The starting design is a nanobody that sits against a helix and the neighbouring strands of its target, a polymerase nucleotidyl transferase domain-containing protein from the Parcubacteria group. All structures and binding effects described here are computed, not measured.

Target sequence: MSEKEKTSQIIKETLIKNGADFVALFGSFARGNEKAGSDVDILVNFKKPISLFDHAGIEIDLENKTGRKVDLVTEKSLSKYMRPFIMNELVTLYEGR

Starting nanobody: QWQLVESGGGLVQAGGSLRLSCTASGFSVSSRPMAWYRQTAGNEREWVAFISTSGSTYYAKSVKGRFTISRDNAKNTVYLQMNSLKPEDTAVYYCATPSKYRGGLPTESYWGQGTPVTVSS

Structure prediction before any mutation:
Amino acid sequence: MSEKEKTSQIIKETLIKNGADFVALFGSFARGNEKAGSDVDILVNFKKPISLFDHAGIEIDLENKTGRKVDLVTEKSLSKYMRPFIMNELVTLYEGR
Amino acid sequence: QWQLVESGGGLVQAGGSLRLSCTASGFSVSSRPMAWYRQTAGNEREWVAFISTSGSTYYAKSVKGRFTISRDNAKNTVYLQMNSLKPEDTAVYYCATPSKYRGGLPTESYWGQGTPVTVSS
């Protein structure tokens, strides 16, 4: 597996274990033009609300496992006006809803 | 100093066509994604069309097949070609681009002043 495929599998598995029902990539990693050290931008939805502590803990866990800085964004946190700039270029990793 | 200036709006009969222009200053339209939104009185702005930095195009269901977004890098301008216009397309049309990011997440947009379009029956 490529490094991108390994990173994507780690992200998918970790977030499903934490109760995600939707996982996707956006930003440079989704476009396939990431540079070494680029953040991984993740869009997620959780079936049940999670605390700010759980959110931060999941981000740290992902960073430890992937070796990359991670920006974990929930669908609920997206502004209506920002959604088109993200949603049209997603790479979906998991859809369980 | 960024500037986005929309033009080309006006009055047109149903079934007609208009082409809107959005000319940018202070940045290149090829260096960032660009979008069109529209707004009717008393409602929030609704997304219409999007062109990515790479040139991929996307449309809201209500306009797909009738509207085309494009850009001309030499003129630093984004267009919205609107065909088969309906009275429901009556709105003020705005172009926009993300102005701030956190990583790959856009957090703020820059907006033009808007150009009004009226489609009469």

Numbering is sequential along each chain, and residues belong to the nanobody unless marked as the target's. P33, A35, F50 and P98 surround target F85 on the helix, while Y37, E44 and W111 hold the target's K80 and Y81. CDR3 reaches the strands, where R102 pairs with target D71, the G104 backbone hydrogen-bonds to target D41, and L105 rests on target F26 and V73. Each candidate is made from and compared with the reference, the best design so far.

What do Y58D and A96S do to the starting design?

Prediction: They are predicted to stabilize the complex, and both enter the reference. In CDR2, D58 keeps the tyrosine's contact with target N88 but loses target E89, as do F50 and S52. S96, like the alanine, only grazes target F85. These contacts do not explain the gain.

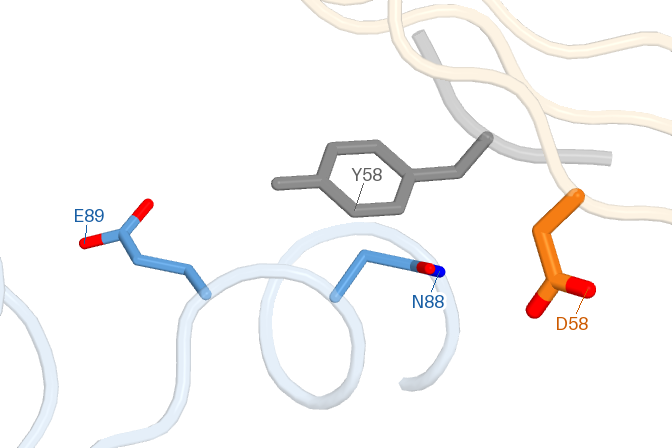
Y58D beside target N88 and E89, with the old side chain gray, the new one orange and target residues blue. In every panel, a dashed line is a polar contact in that particular model; the text goes by what most predictions agree on, which may be fewer bonds.

What follows from R102D and S109F in CDR3?

Prediction: Predicted affinity is higher, and this candidate becomes the reference. The salt bridge to target D71 disappears, but F109 lies against target Y81, M82 and F85, which serine hardly reached. Covering that hydrophobic patch plausibly outweighs the loss. D58 also gains a hydrogen bond to target N88.

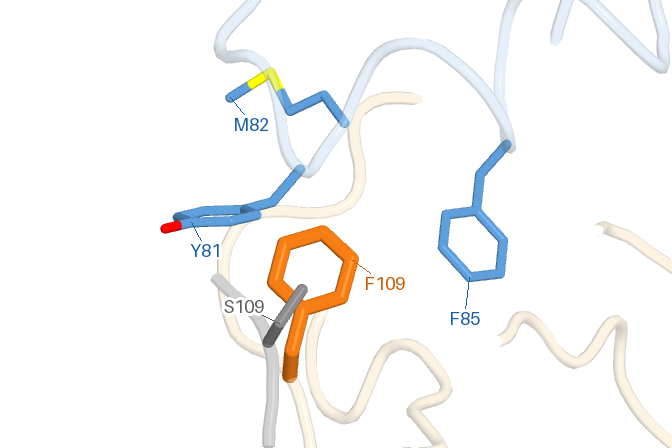
S109F with target Y81, M82 and F85.

What if S96A and D102R restore the starting residues at those positions?

Prediction: Predicted affinity is about the same, so the reference stays. R102 regains its salt bridge with target D71 to no evident benefit, and A96 still just brushes target F85. This suggests that F109 accounts for the preceding gain.

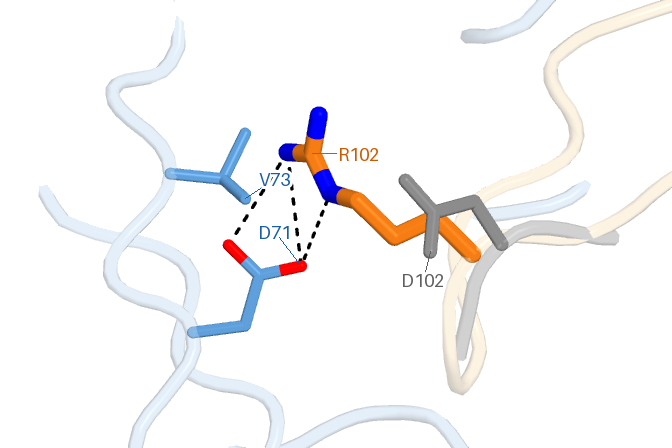
D102R with target D71 and V73.

How does S96A fare with F109L?

Prediction: The candidate is predicted to bind about as tightly and is not kept. Leucine covers target Y81, M82 and F85 as phenylalanine does, so the patch appears not to require an aromatic ring.

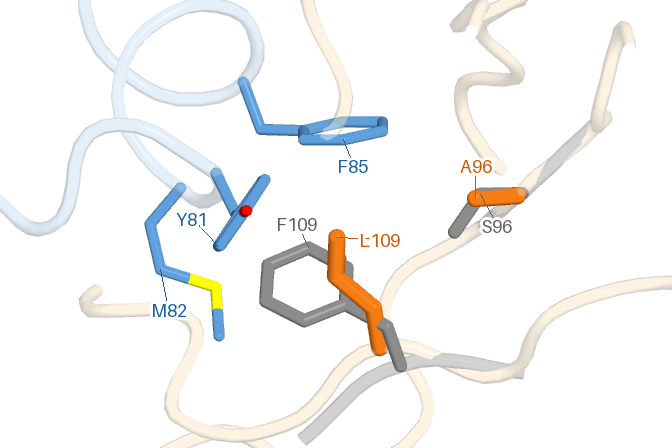
F109L and S96A with target Y81, M82 and F85.

What is the effect of P98N and F109A?

Prediction: The pair is predicted to destabilize the complex greatly. In the reference, both CDR3 residues press against target F85. The candidate cannot be placed reliably, but a polar amide and a lone methyl group would presumably shelter that ring poorly.

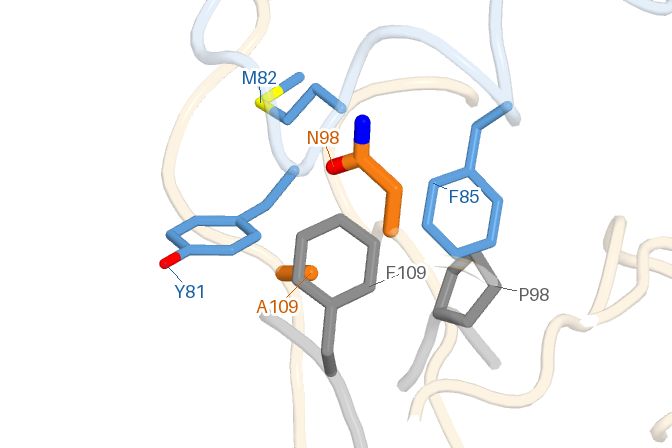
F109A and P98N with target Y81, M82 and F85.

And G103K with F109V?

Prediction: Predicted affinity is far lower. V109 still reaches the hydrophobic patch, while K103 only skims target F26, D41 and D71. Next door, G104 loses its backbone hydrogen bond to target D41, perhaps because replacing a flexible glycine reshapes the loop.

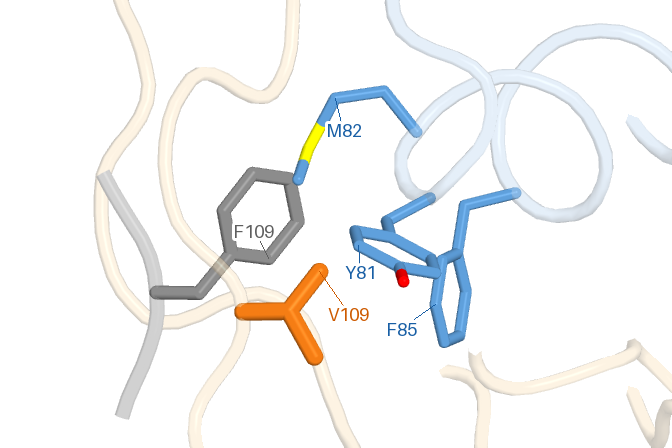
F109V with target Y81, M82 and F85.

What happens with G104N and L105E?

Prediction: This candidate is predicted to bind far more weakly. N104 forms hydrogen bonds with target R31 and D41, and E105 retains the leucine's contacts with target F26 and M82. However, its carboxylate lies near target D71. Repulsion, the loss of glycine, or both may outweigh the added bonding.

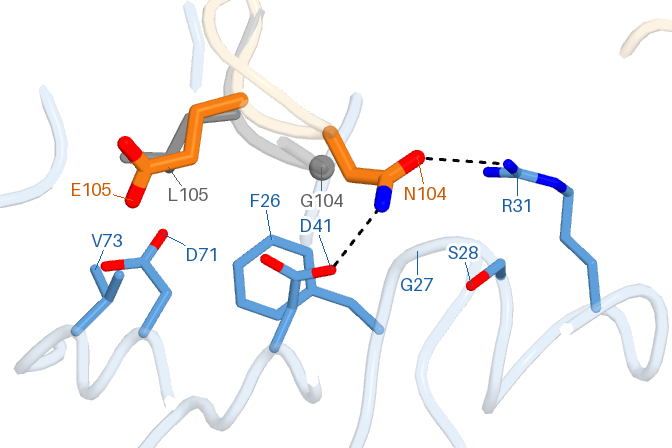
G104N and L105E amid target F26, G27, R31, D41 and D71.

How do S96D and L105Y compare with the reference?

Prediction: They are predicted to weaken binding sharply. Y105 leaves target F26 and lies on target V73, M82 and I86. D96 brings a charge against target F85, where shedding its water is probably costly. Either mutation could be responsible.

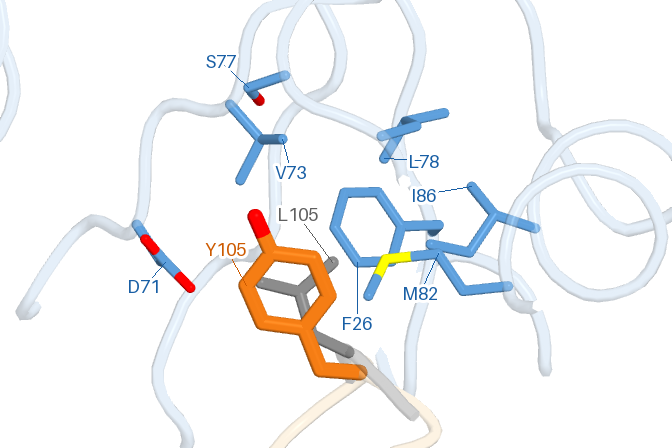
L105Y among target F26, V73, M82 and I86.

What comes of combining P33F, A35M and P98W?

Prediction: Predicted affinity is much lower. The original residues, in CDR1 and CDR3, are compact and all touch target F85. No dependable binding arrangement emerges with the larger replacements, which may fill the space that ring needs.

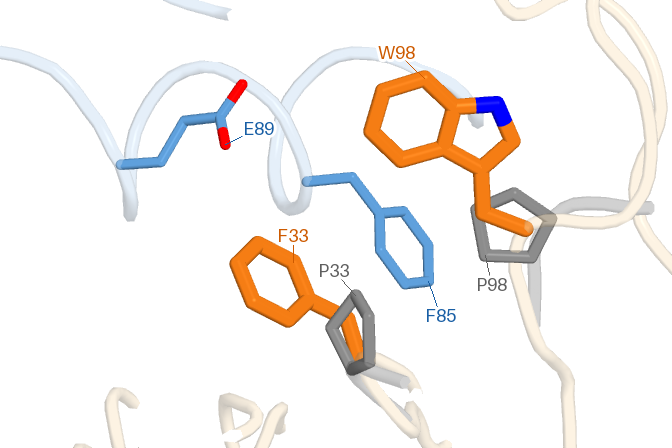
P98W and P33F, laid onto the reference pose, with target F85 and E89.

What about G104A and L105D?

Prediction: These mutations are predicted to destabilize the complex severely. A104 loses the backbone bond to target D41 and only brushes target S79 and M82. D105 gives up target F26 and M82 without finding a lasting partner. An acid seems ill suited to this partly hydrophobic, partly acidic surface.

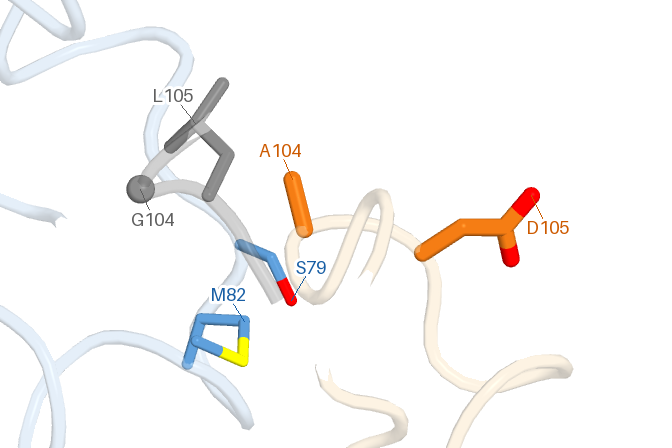
G104A and L105D with target S79 and M82, the reference laid onto the new pose.

Where do S96Y and L105V leave the design?

Prediction: It is predicted to bind much more weakly. The shorter V105 keeps target F26 but loses target M82. Y96 now leans on target Y81 and F85, while framework R45 loses target Y81. The added ring may disturb an existing fit more than it extends it.

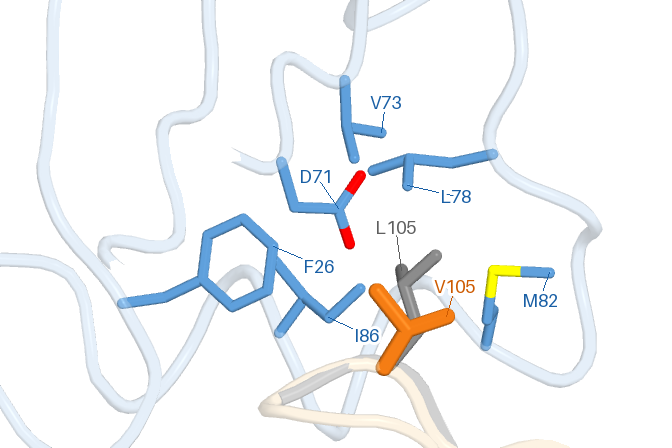
L105V among target F26, V73, M82 and I86.

What do F50L and S96F change?

Prediction: Predicted affinity is lower. In CDR2, L50 preserves the contacts with target P84, F85 and N88. F96 meets target Y81 and F85, and R45 again loses its contact, hinting at crowding by a ring at 96. D58 also lets go of target N88.

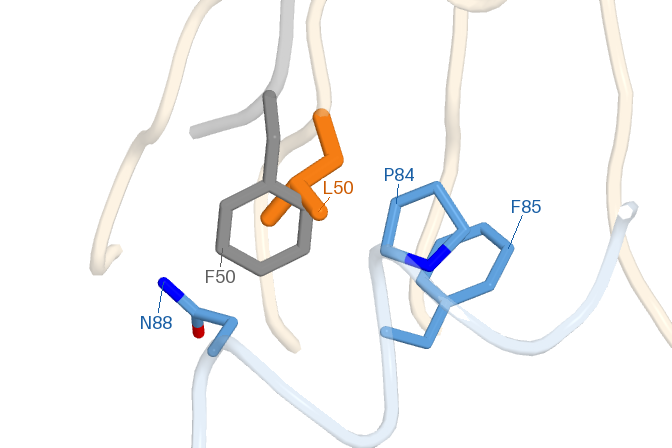
F50L with target P84, F85 and N88.

How does the complex respond to F50D, G104D and F109M?

Prediction: Together they are predicted to weaken binding greatly. D104 gains a salt bridge to target R31 and hydrogen bonds to target S28, but sits near the like charge of target D41. D50 loses target F85, and M109 loses target Y81 and M82. The new polar contacts apparently cannot make up for the missing hydrophobic cover.

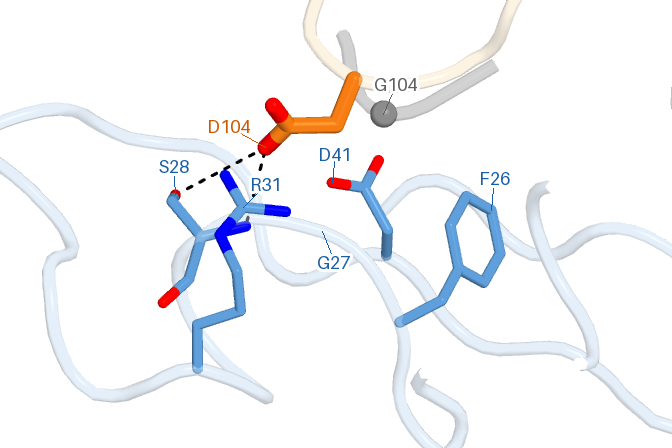
G104D with target F26, G27, S28, R31 and D41.

What results from V29I, Y101N and F109A?

Prediction: Predicted affinity is far lower, and the candidate's placement is uncertain. Neither V29 nor Y101 holds the target in the reference, so removing the F109 ring from the hydrophobic patch is a natural suspect. Yet the starting design manages with serine there, so altered loop shape may contribute.

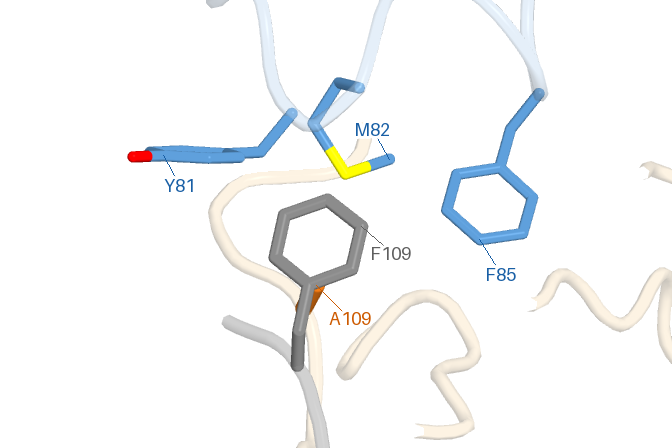
F109A with target Y81, M82 and F85.

How do M34L and F50H fare?

Prediction: The candidate is predicted to bind more weakly. Position 34 stays at the fringe of target F85. H50 hydrogen-bonds to target N88 but loses target P84, and D58 loses its own bond to target N88. A more polar ring may suit this helix face less well.

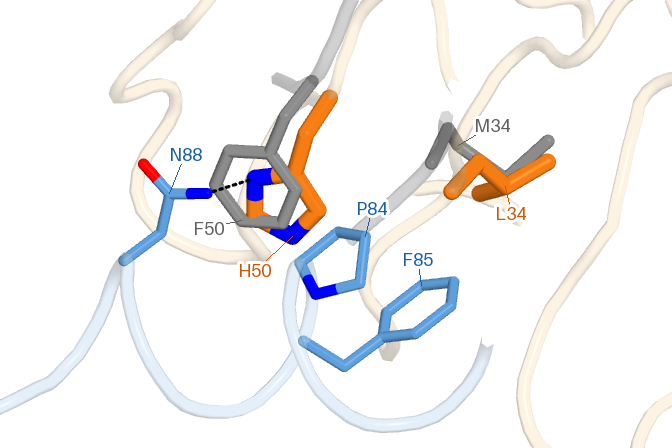
F50H and M34L with target P84, F85 and N88.

What if P98E is paired with G103S?

Prediction: The pair is predicted to destabilize the complex greatly, and the model settles on no trustworthy arrangement. Glutamate would put a charge where proline meets target F85, and serine could restrict the loop near target D41. Their effects cannot be separated.

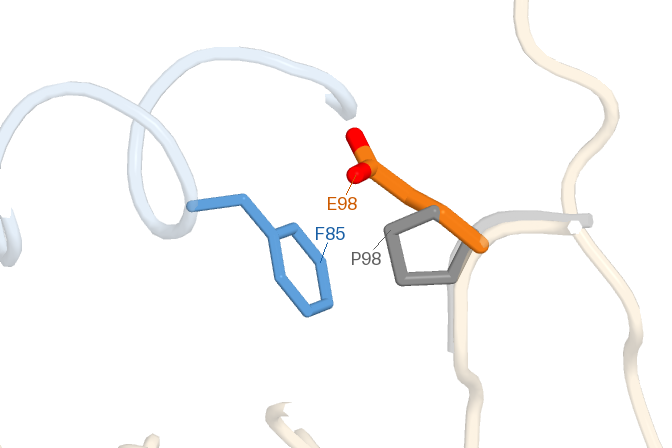
P98E, laid onto the reference pose, with target F85.

And P98E with M34V and T97V?

Prediction: Predicted affinity is lower. The nanobody sits differently, with E98 against target S51 instead of target F85, and V34 and V97 out of steady contact. Both candidates carrying E98 thus lose the original arrangement, consistent with a charge being unwelcome beside that ring.

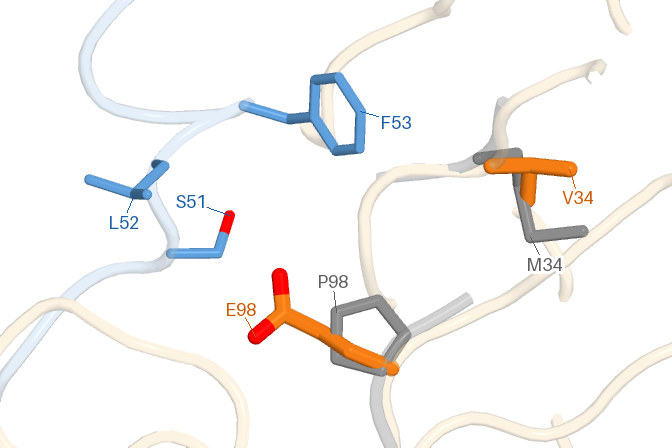
P98E and M34V with target S51, L52 and F53, the reference laid onto the new pose.

What is the effect of A35F, D58L and G104K?

Prediction: They are predicted to weaken binding drastically. Without a reliable structure, the reasons are tentative: F35 may crowd target F85, L58 cannot make the aspartate's hydrogen bond to target N88, and K104 may distort the backbone that meets target D41.

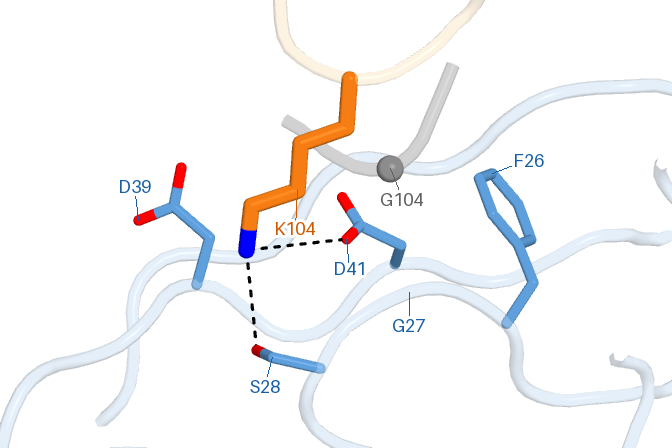
G104K with target F26, G27, S28, D39 and D41.

What happens with P33Y, L105R and F109L?

Prediction: This candidate is predicted to bind more tightly and becomes the reference. Y33 keeps contact with target F85 and adds a hydrogen bond to target E89. R105 still lies along target F26 and forms a salt bridge with target D71, matching both the nonpolar and acidic parts of that site. L109 covers the same patch as phenylalanine. Since F109L appeared earlier in a neutral candidate, the gain probably comes from Y33, R105 or both.

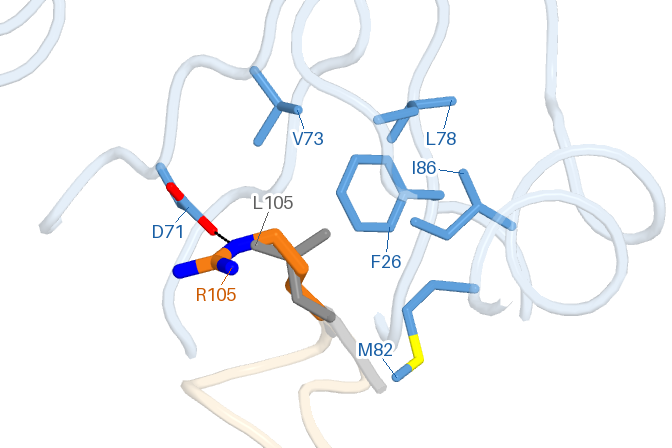
L105R among target F26, D71, V73 and M82.

The best design overall carries P33Y, Y58D, A96S, R102D, L105R and S109L, and its predicted affinity is far higher than the starting design's.

Final nanobody: QWQLVESGGGLVQAGGSLRLSCTASGFSVSSRYMAWYRQTAGNEREWVAFISTSGSTDYAKSVKGRFTISRDNAKNTVYLQMNSLKPEDTAVYYCSTPSKYDGGRPTELYWGQGTPVTVSS

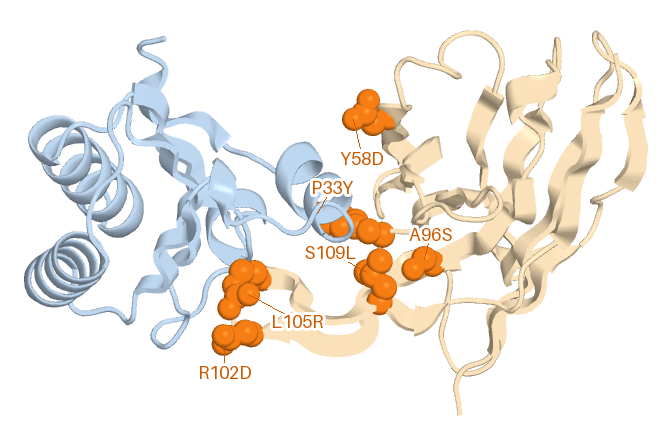
The final complex, with the target pale blue, the nanobody pale orange and side chains that differ from the start as orange spheres.

What does this target want from a binder?

The predictions favor a close, largely nonpolar enclosure for target F85: compact A35 and P98, phenylalanine at 50, and leucine or phenylalanine at 109, which also covers target Y81 and M82. Around it, they favor hydrogen bonds from Y33 to target E89 and from D58 to target N88. Framework Y37, E44, W47 and W111 hold the target's K80, Y81 and P84, and P106 meets target M82 and I86, though none of these is varied. Toward the strands, the favored loop keeps glycines at 103 and 104, preserving the backbone bond to target D41, and has arginine at 105 to span target F26 and D71.

The predictions disfavor acids at 50, 98, 104 and 105, bulk at 35, 96 and 98, and alanine at 109. Because the mutations come in groups, each of these preferences is an inference.